# Fitting a helical minibinder to a loop-rich face of a glycoside hydrolase

Arginine poses a double problem for a binder: its charged tip favors water or a polar partner, while its stem can shelter against nonpolar groups. This site on a Bacteroidota glycoside hydrolase mixes arginines with hydrophobic side chains, mostly on loops, and the binder is a 67-residue, three-helix protein. All structures and binding effects described here come from computation rather than experiment.

Target sequence: MKQYLSFFVVLLLLTSCGSTKSTYKKPAANKTDRIVLQAQSFAGTPYKFGGITRKGMDCSGLVYIAFQREQIVLPRVSREMATKGKPLKRREVKKGDLVFFRTNKNSRRINHVGLVTKVKANEIFFIHASTSKGVITSSLTEKYWKDAFVQARRMI

Starting binder: MALNDLFQELLKQIERVAPDDDELYNIFDRAFALQSKIIQSGNASPEEIEELRRLIRQVIEKIIEAQ

Predicted starting complex, target first:
Amino acid sequence: MKQYLSFFVVLLLLTSCGSTKSTYKKPAANKTDRIVLQAQSFAGTPYKFGGITRKGMDCSGLVYIAFQREQIVLPRVSREMATKGKPLKRREVKKGDLVFFRTNKNSRRINHVGLVTKVKANEIFFIHASTSKGVITSSLTEKYWKDAFVQARRMI
Amino acid sequence: MALNDLFQELLKQIERVAPDDDELYNIFDRAFALQSKIIQSGNASPEEIEELRRLIRQVIEKIIEAQ
């Protein structure tokens, strides 16, 4: 009766000690860090309208799946995402916040979203699925993104 | 035409003929969200399928009317 418990404990300790970590990463301290790391793991994924997988993602699909992995269900569409959470002034933006854009000159509507990965010297970096380059990190200091920027929001 | 291709084309048409029609975008967004839910779950009730068809029909009709 106790014999299998003894083997089980020893086996668990051996697997913990002897486990090979081909891609070990420090455990993320909080939910925000885990969400950002999840989004970054999709870097290089090609753009695909309606996509949420490594075969292709759209802008809101990337954000949607990253938050869903932490049991936070966001709206699927960037326009609806932009109505949720706490609106932020630009100076309040930090890692894990969402940044929303209007990239279509024929419309005043939000049509693009990114997830803030880092703020350094007041420069905001965000990961997003771009139509031309797939999942990449960009900066709000880039003229295109600065001019397209509409608002920022905190979801957690 | 795959369903995602249909939605991408519908969005292109909305942006071309009715870029400021809030109601049309809301109907489109509901249809797209429902389709995304169905694909992700791998399951659709008869009610969900009928609702999706109804919403897509409404989007198409409003696009045609706006042309």

In the starting model, binder helix 1 lies against the target's F49, while helix 2 runs past target residues R109, R79, V77 and R76 toward I52 and Y64. Each round mutates the working design, the best binder so far, and is judged against it.

## The aromatic contacts

Round 1 combines F7Y/Y25F, and the binder is probably much weaker for it. Binder F7 only grazes the target's F49, while Y25 rests against target R79 and R109. One mutation adds a hydroxyl and the other removes one, but the variant cannot be placed reliably and their effects cannot be separated. Both are discarded.

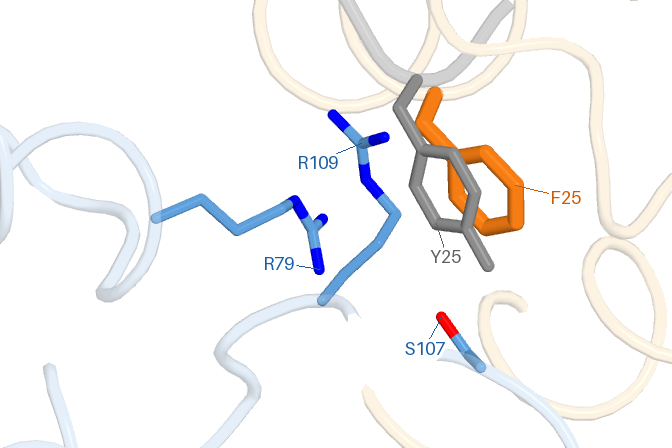
Y25F, overlaid on the earlier pose near target R79, S107 and R109, with the old side chain gray, the new one orange and target residues blue. Throughout, dashed lines are the polar contacts of just the one model drawn; a bond that most other predictions lack is treated as absent in the text.

The Q8L variant of round 2 is predicted to bind far worse and is dropped. Binder Q8 lies against the target's F49. Leucine might seem a natural partner for that ring, yet no dependable pose emerges, suggesting that this position needs a polar tip.

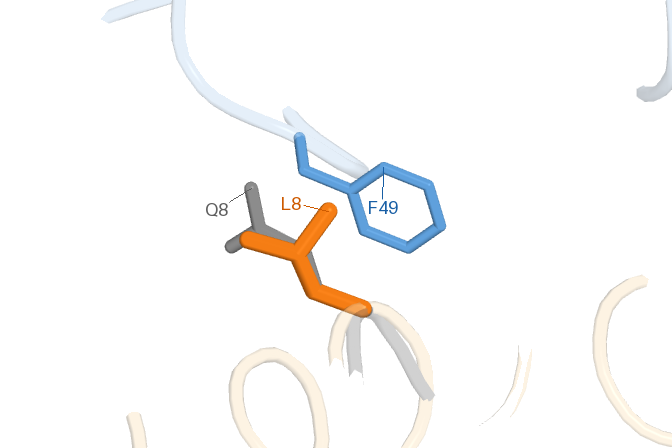
Q8L, overlaid on the earlier pose beside target F49.

In round 3, F32Q may render the binder far less potent, and it is set aside. Binder F32 nestles among target F49, G50, R76 and V77. With glutamine the binding mode becomes uncertain, plausibly because a flexible amide cannot replace the ring's broad nonpolar face.

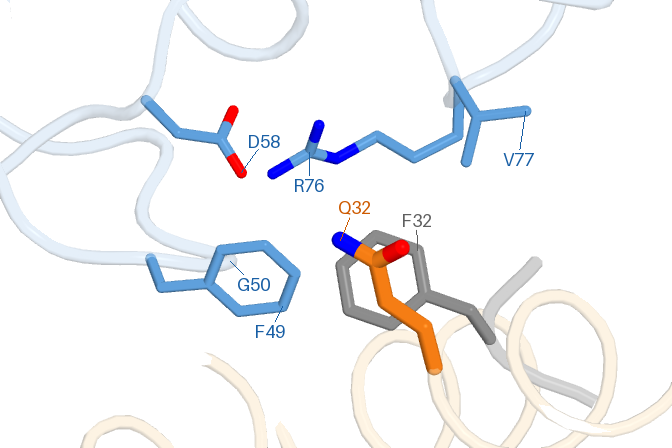
F32Q among target F49, G50, D58, R76 and V77.

Carrying F28H/F32V/E48Q, the round 4 binder is probably weaker, so the working design stands. Binder V32 reaches only the target's V77, H28 skims target F49, and position 48 makes no lasting contact before or after. The pose shifts: binder Y25 leaves the target's R79, and binder N26 hydrogen-bonds to it. Losing the ring at 32 is a likely but unproven cause.

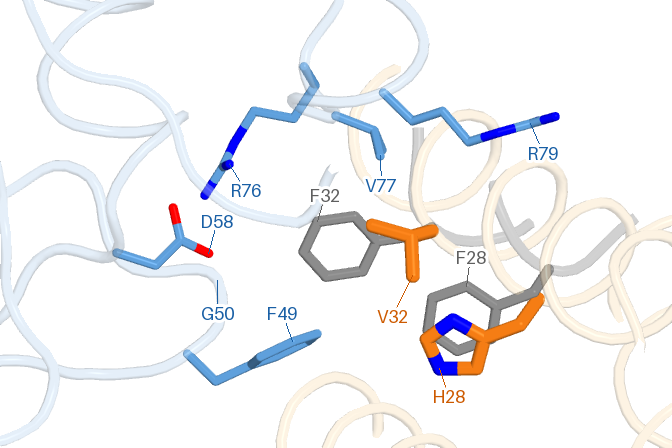
F32V and F28H near target F49, G50, D58, R76, V77 and R79.

## The polar side chains of helix 2

Round 5 tests Q40M, which is expected to bind worse and is not kept. Binder Q40 touches the target's I52 and hydrogen-bonds to its Y64 and Q68. Methionine lies against I52 and Y64 but loses those bonds, apparently a poor exchange.

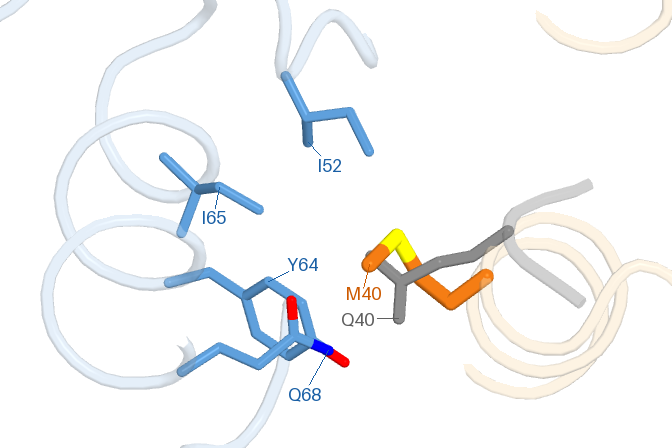
Q40M near target I52, Y64, I65 and Q68.

D29V, in round 6, may sharply reduce binding and is rejected. Binder D29 sits against the target's V77 and forms a salt bridge with its R79. Valine cannot pair with that charge and also favors helices poorly, either of which could explain why no credible pose remains.

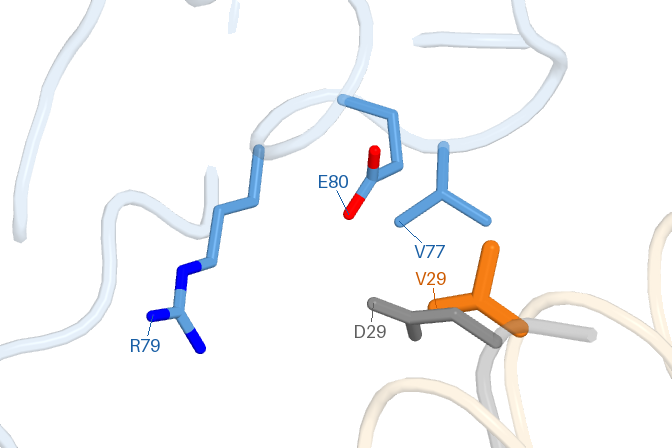
D29V near target V77, R79 and E80.

With N4H/F7P/D29E, the round 7 binder is probably far weaker, and none of the set is retained. Binder N4 and F7 originally brush the target's F49; the variant has no trustworthy pose. Proline can disrupt helix 1, and glutamate could misplace the charge facing target R79, but neither is tested alone.

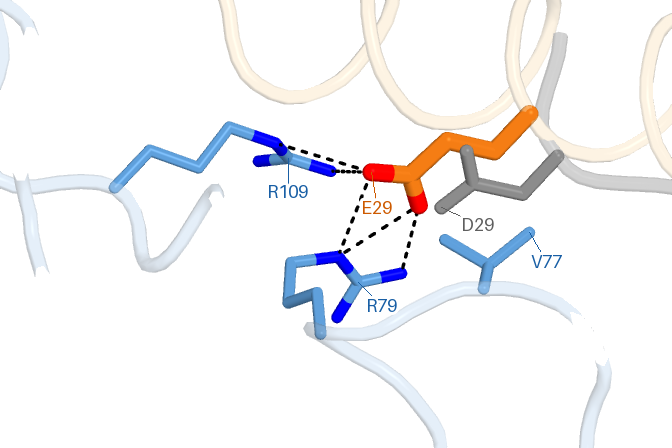
D29E near target V77, R79 and R109.

## Helix 1 and the target's F49 loop

The N4Q variant of round 8 is predicted to bind much worse and is dropped. Binder N4 makes only glancing contact with target F49 and G50, yet one extra methylene leaves the pose unresolved. The contacts do not explain this sensitivity.

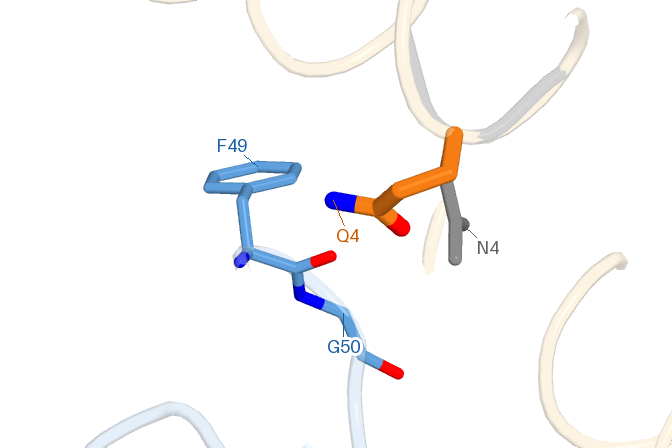
N4Q, overlaid on the earlier pose beside target F49 and G50.

In round 9, N4F/S36E may make the binder far less potent, and both are discarded. Binder N4 borders the target's F49 loop, and S36 touches target R76. Glutamate might be expected to pair with that arginine, but no reliable complex emerges, and either mutation could be responsible.

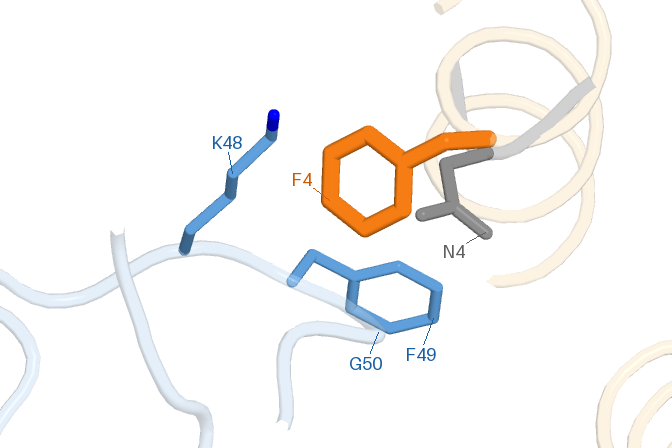
N4F, overlaid on the earlier pose near target K48, F49 and G50.

Carrying F7L/Q8E, the round 10 binder is probably much stronger, and it becomes the working design. Binder L7 still grazes the target's F49, and E8 lies against it as glutamine did. Farther away, binder S36 gains a hydrogen bond to target R76. Glutamate keeps a polar tip and may suit this positively charged surface, but the contacts explain little of so large a gain, and the credit belongs to the pair.

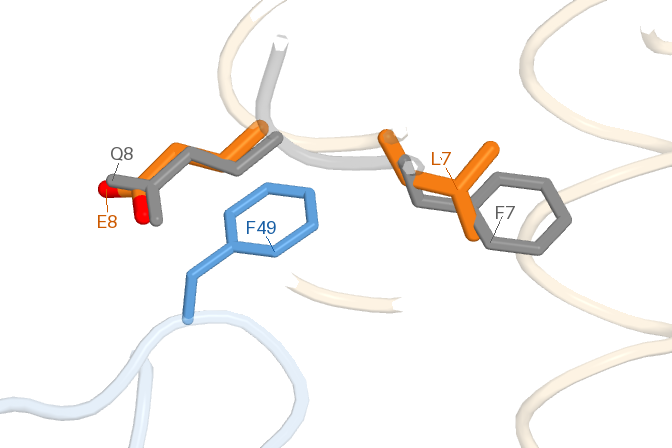
Q8E and F7L beside target F49.

## The arginines and the interface edges

Round 11 tests Y25H, which is predicted to bind worse and is not kept. Binder H25 stays against the target's R109 but loses tyrosine's contact with R79. Binder D20 gains a hydrogen bond to target S107, and binder F28 settles against target F49, while the bond from binder S36 to target R76 disappears. In this background, the losses seem to outweigh the gains.

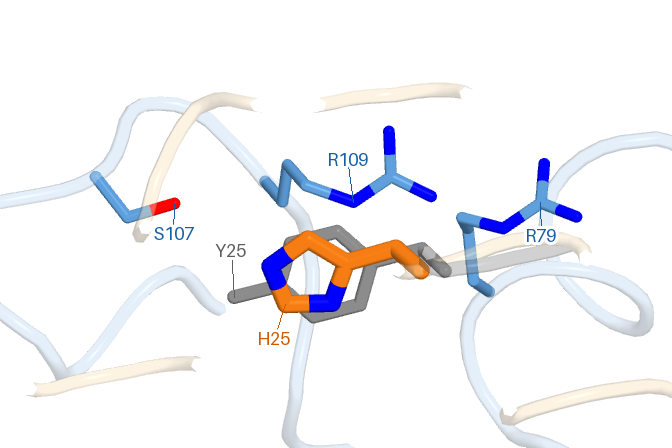
Y25H near target R79, S107 and R109.

D22L/S36N, in round 12, may greatly weaken binding and is rejected. In the working design, binder D22 forms salt bridges with target R108 and R109, and S36 hydrogen-bonds to target R76. The variant has no dependable pose. Removing the acid is a plausible cause, though asparagine may contribute.

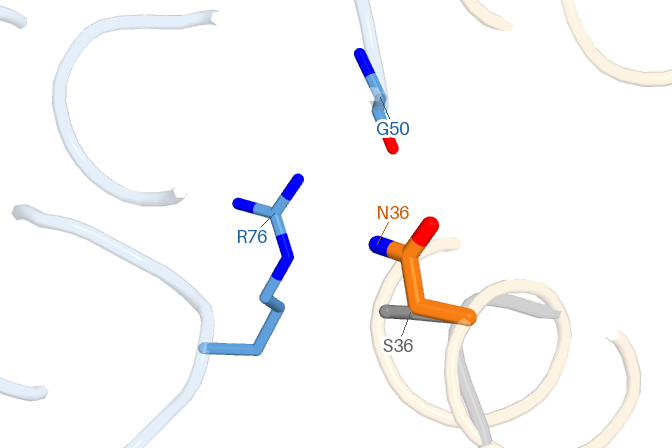
S36N, overlaid on the earlier pose near target G50 and R76.

With N4F/Y25S/I64E, the round 13 binder is probably weaker, so the working design stands. Binder F4 makes fuller contact with target F49 and G50, S25 keeps target R109 but loses R79, and position 64 stays off the interface. Binder S36 again loses its bond to target R76. Even so, a ring at position 4 is compatible with a defined pose.

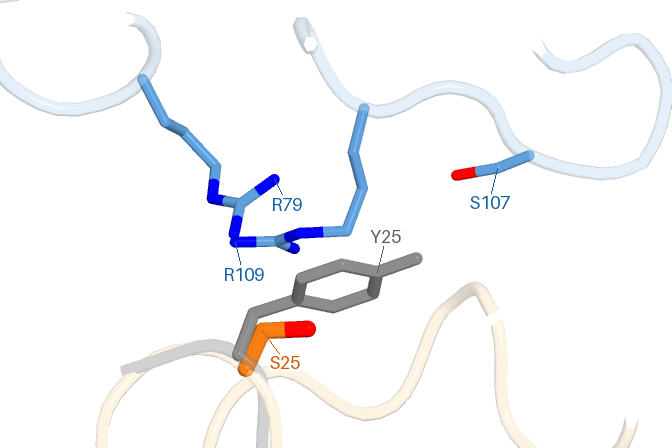
Y25S near target R79, S107 and R109.

The N4Q/L7F/I39E variant of round 14 is expected to bind far worse and is dropped. Binder positions 4 and 7 lightly touch the target's F49 beforehand, and I39 has no stable target contact. The pose becomes uncertain, as it did with N4Q alone, although the other mutations may also matter.

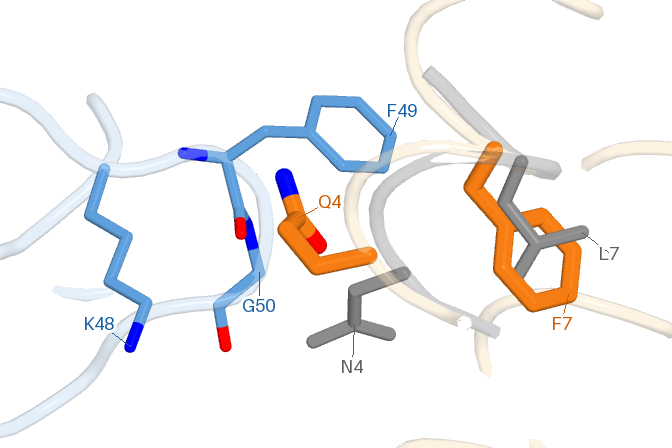
N4Q and L7F, overlaid on the earlier pose near target K48, F49 and G50.

In round 15, E15L/D22W/Q40S may render the binder much less potent, and the set is discarded. It removes binder E15 from the fringe of target N104 and N111, D22 from its salt bridges, and Q40 from its hydrogen bond to target Y64. No credible pose remains, perhaps because so much polar pairing goes at once.

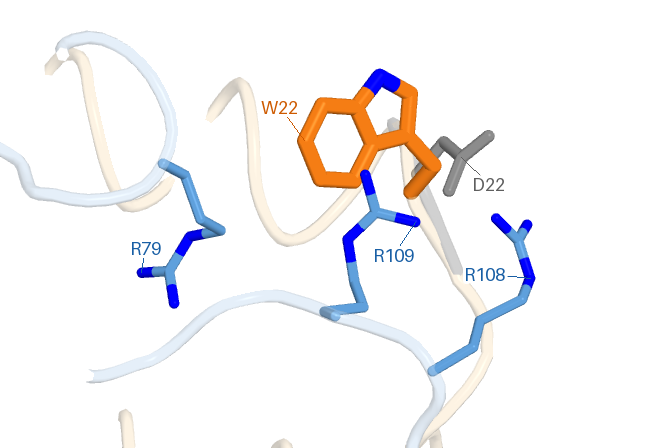
D22W, overlaid on the earlier pose near target R79, R108 and R109.

Carrying L11Y/Y25H/S36F, the round 16 binder is probably stronger and becomes the working design. Binder Y11 keeps the contact with target F49, and H25 touches target R109 but not R79. F36 trades serine's hydrogen bond for contact with target I52, Y64 and R76, while binder Q40 loses its hold on I52 and Y64. Binder N4 now hydrogen-bonds to the target's F49 backbone, and E15 to target N104. Since Y25H alone was unfavorable, the gain probably involves the new rings at 11 and 36, though neither is isolated.

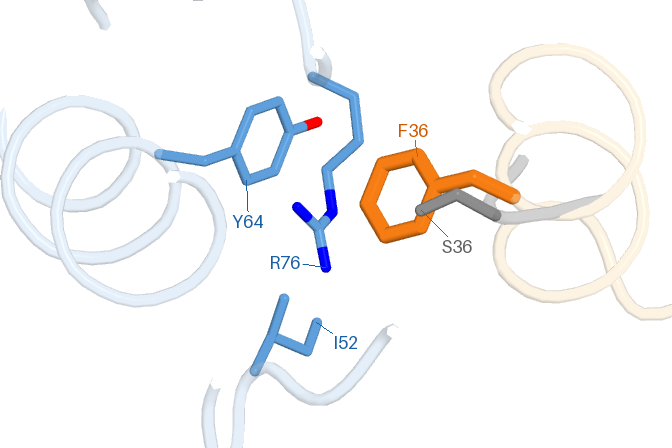
S36F near target I52, Y64 and R76.

## The middle of helix 2 and its neighbors

Round 17 tests F28H/F32V, which is predicted to bind worse and is not kept. Binder H28 only skims the target's F49, where F28 sat firmly. V32 retains target F49 and V77 but loses G50 and R76. A new hydrogen bond from binder Y11 to target N111, and closer contact between binder E15 and target N104, apparently cannot replace the lost aromatic surface.

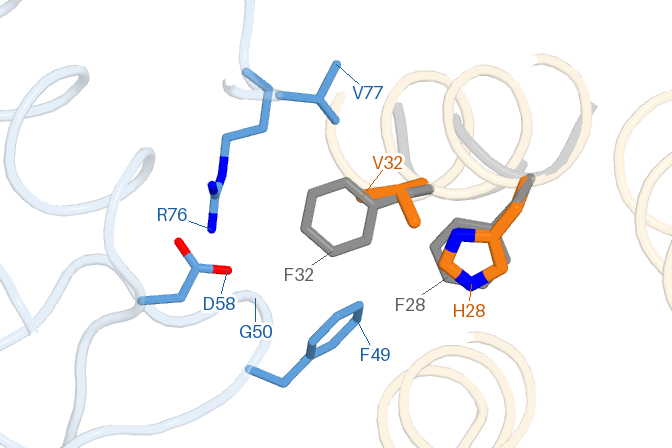
F32V and F28H near target F49, G50, D58, R76 and V77.

H25S, in round 18, may make the binder more potent, and it joins the working design. Serine preserves histidine's contact with the target's R109 and adds a hydrogen bond to it, a plausible source of the gain. Serine also appeared in the unfavorable round 13, but there it replaced tyrosine, alongside other mutations and in a different background.

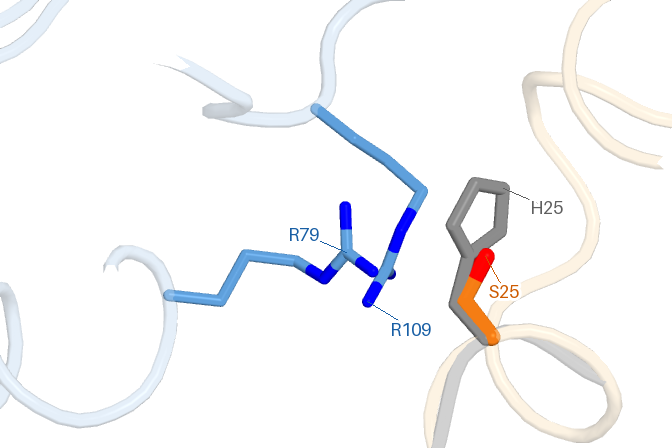
H25S near target R79 and R109, with the old binder overlaid on the new pose.

With L7M/E15R/D29E, the round 19 binder is probably far weaker, and the set is rejected. Binder L7 is marginal to the interface, but E15 hydrogen-bonds to target N104 and N111, and D29 pairs with target R79. Reversing one charge and extending the other could explain the unresolved pose, though no mutation can be singled out.

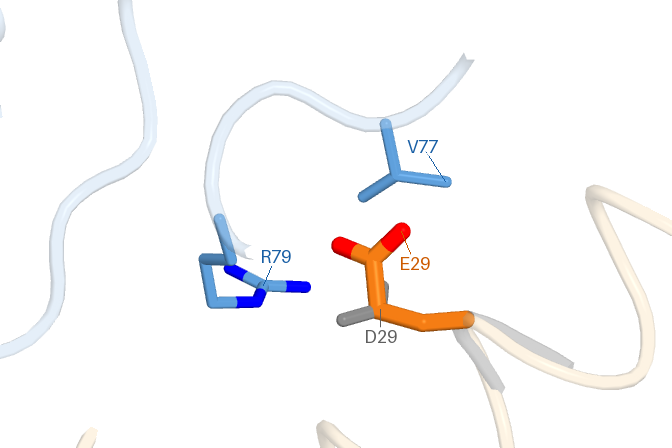
D29E, overlaid on the earlier pose near target V77 and R79.

## What this target wants from a binder

The best design overall comes from round 18. It carries F7L/Q8E/L11Y/Y25S/S36F, has a confidently modelled interface, and is predicted to bind far better than the starting binder.

Final binder: MALNDLLEELYKQIERVAPDDDELSNIFDRAFALQFKIIQSGNASPEEIEELRRLIRQVIEKIIEAQ

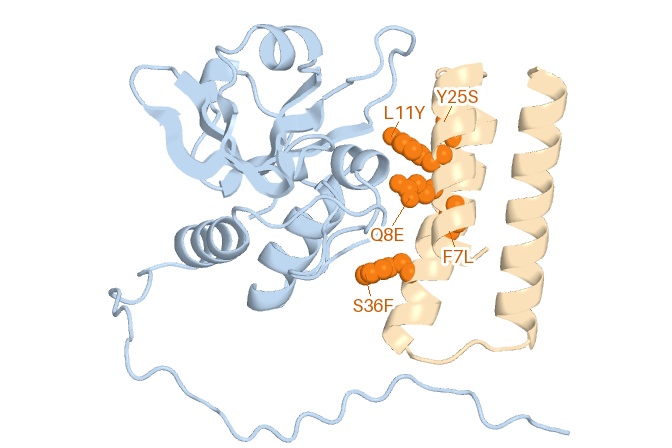
The final complex, with the target pale blue, the binder pale orange and side chains that differ from the start as orange spheres.

The predictions favor an aromatic center. Binder F32 sits among target F49, G50, R76 and V77, and both glutamine and valine variants fare worse there. Binder Y11 and F28 also meet target F49, while F36 covers target I52, Y64 and R76. On helix 1, the favored combination is leucine at 7 with glutamate at 8, keeping N4 to bond with the target's backbone.

Around that center, the models favor acids and small polar side chains. Binder D29 pairs with target R79, D22 with R108 and R109, and D20 with R108. Binder S25 and N26 hydrogen-bond to target R109, and binder E15 to target N104 and N111.

The predictions argue against shrinking the ring at 32, putting leucine at 8, or replacing the acids at 15, 22 and 29, although the evidence at 15 and 22 comes only from combined mutations. Conservative changes also need caution: N4Q is strongly disfavored alone, and D29E appears only in variants predicted to bind far worse.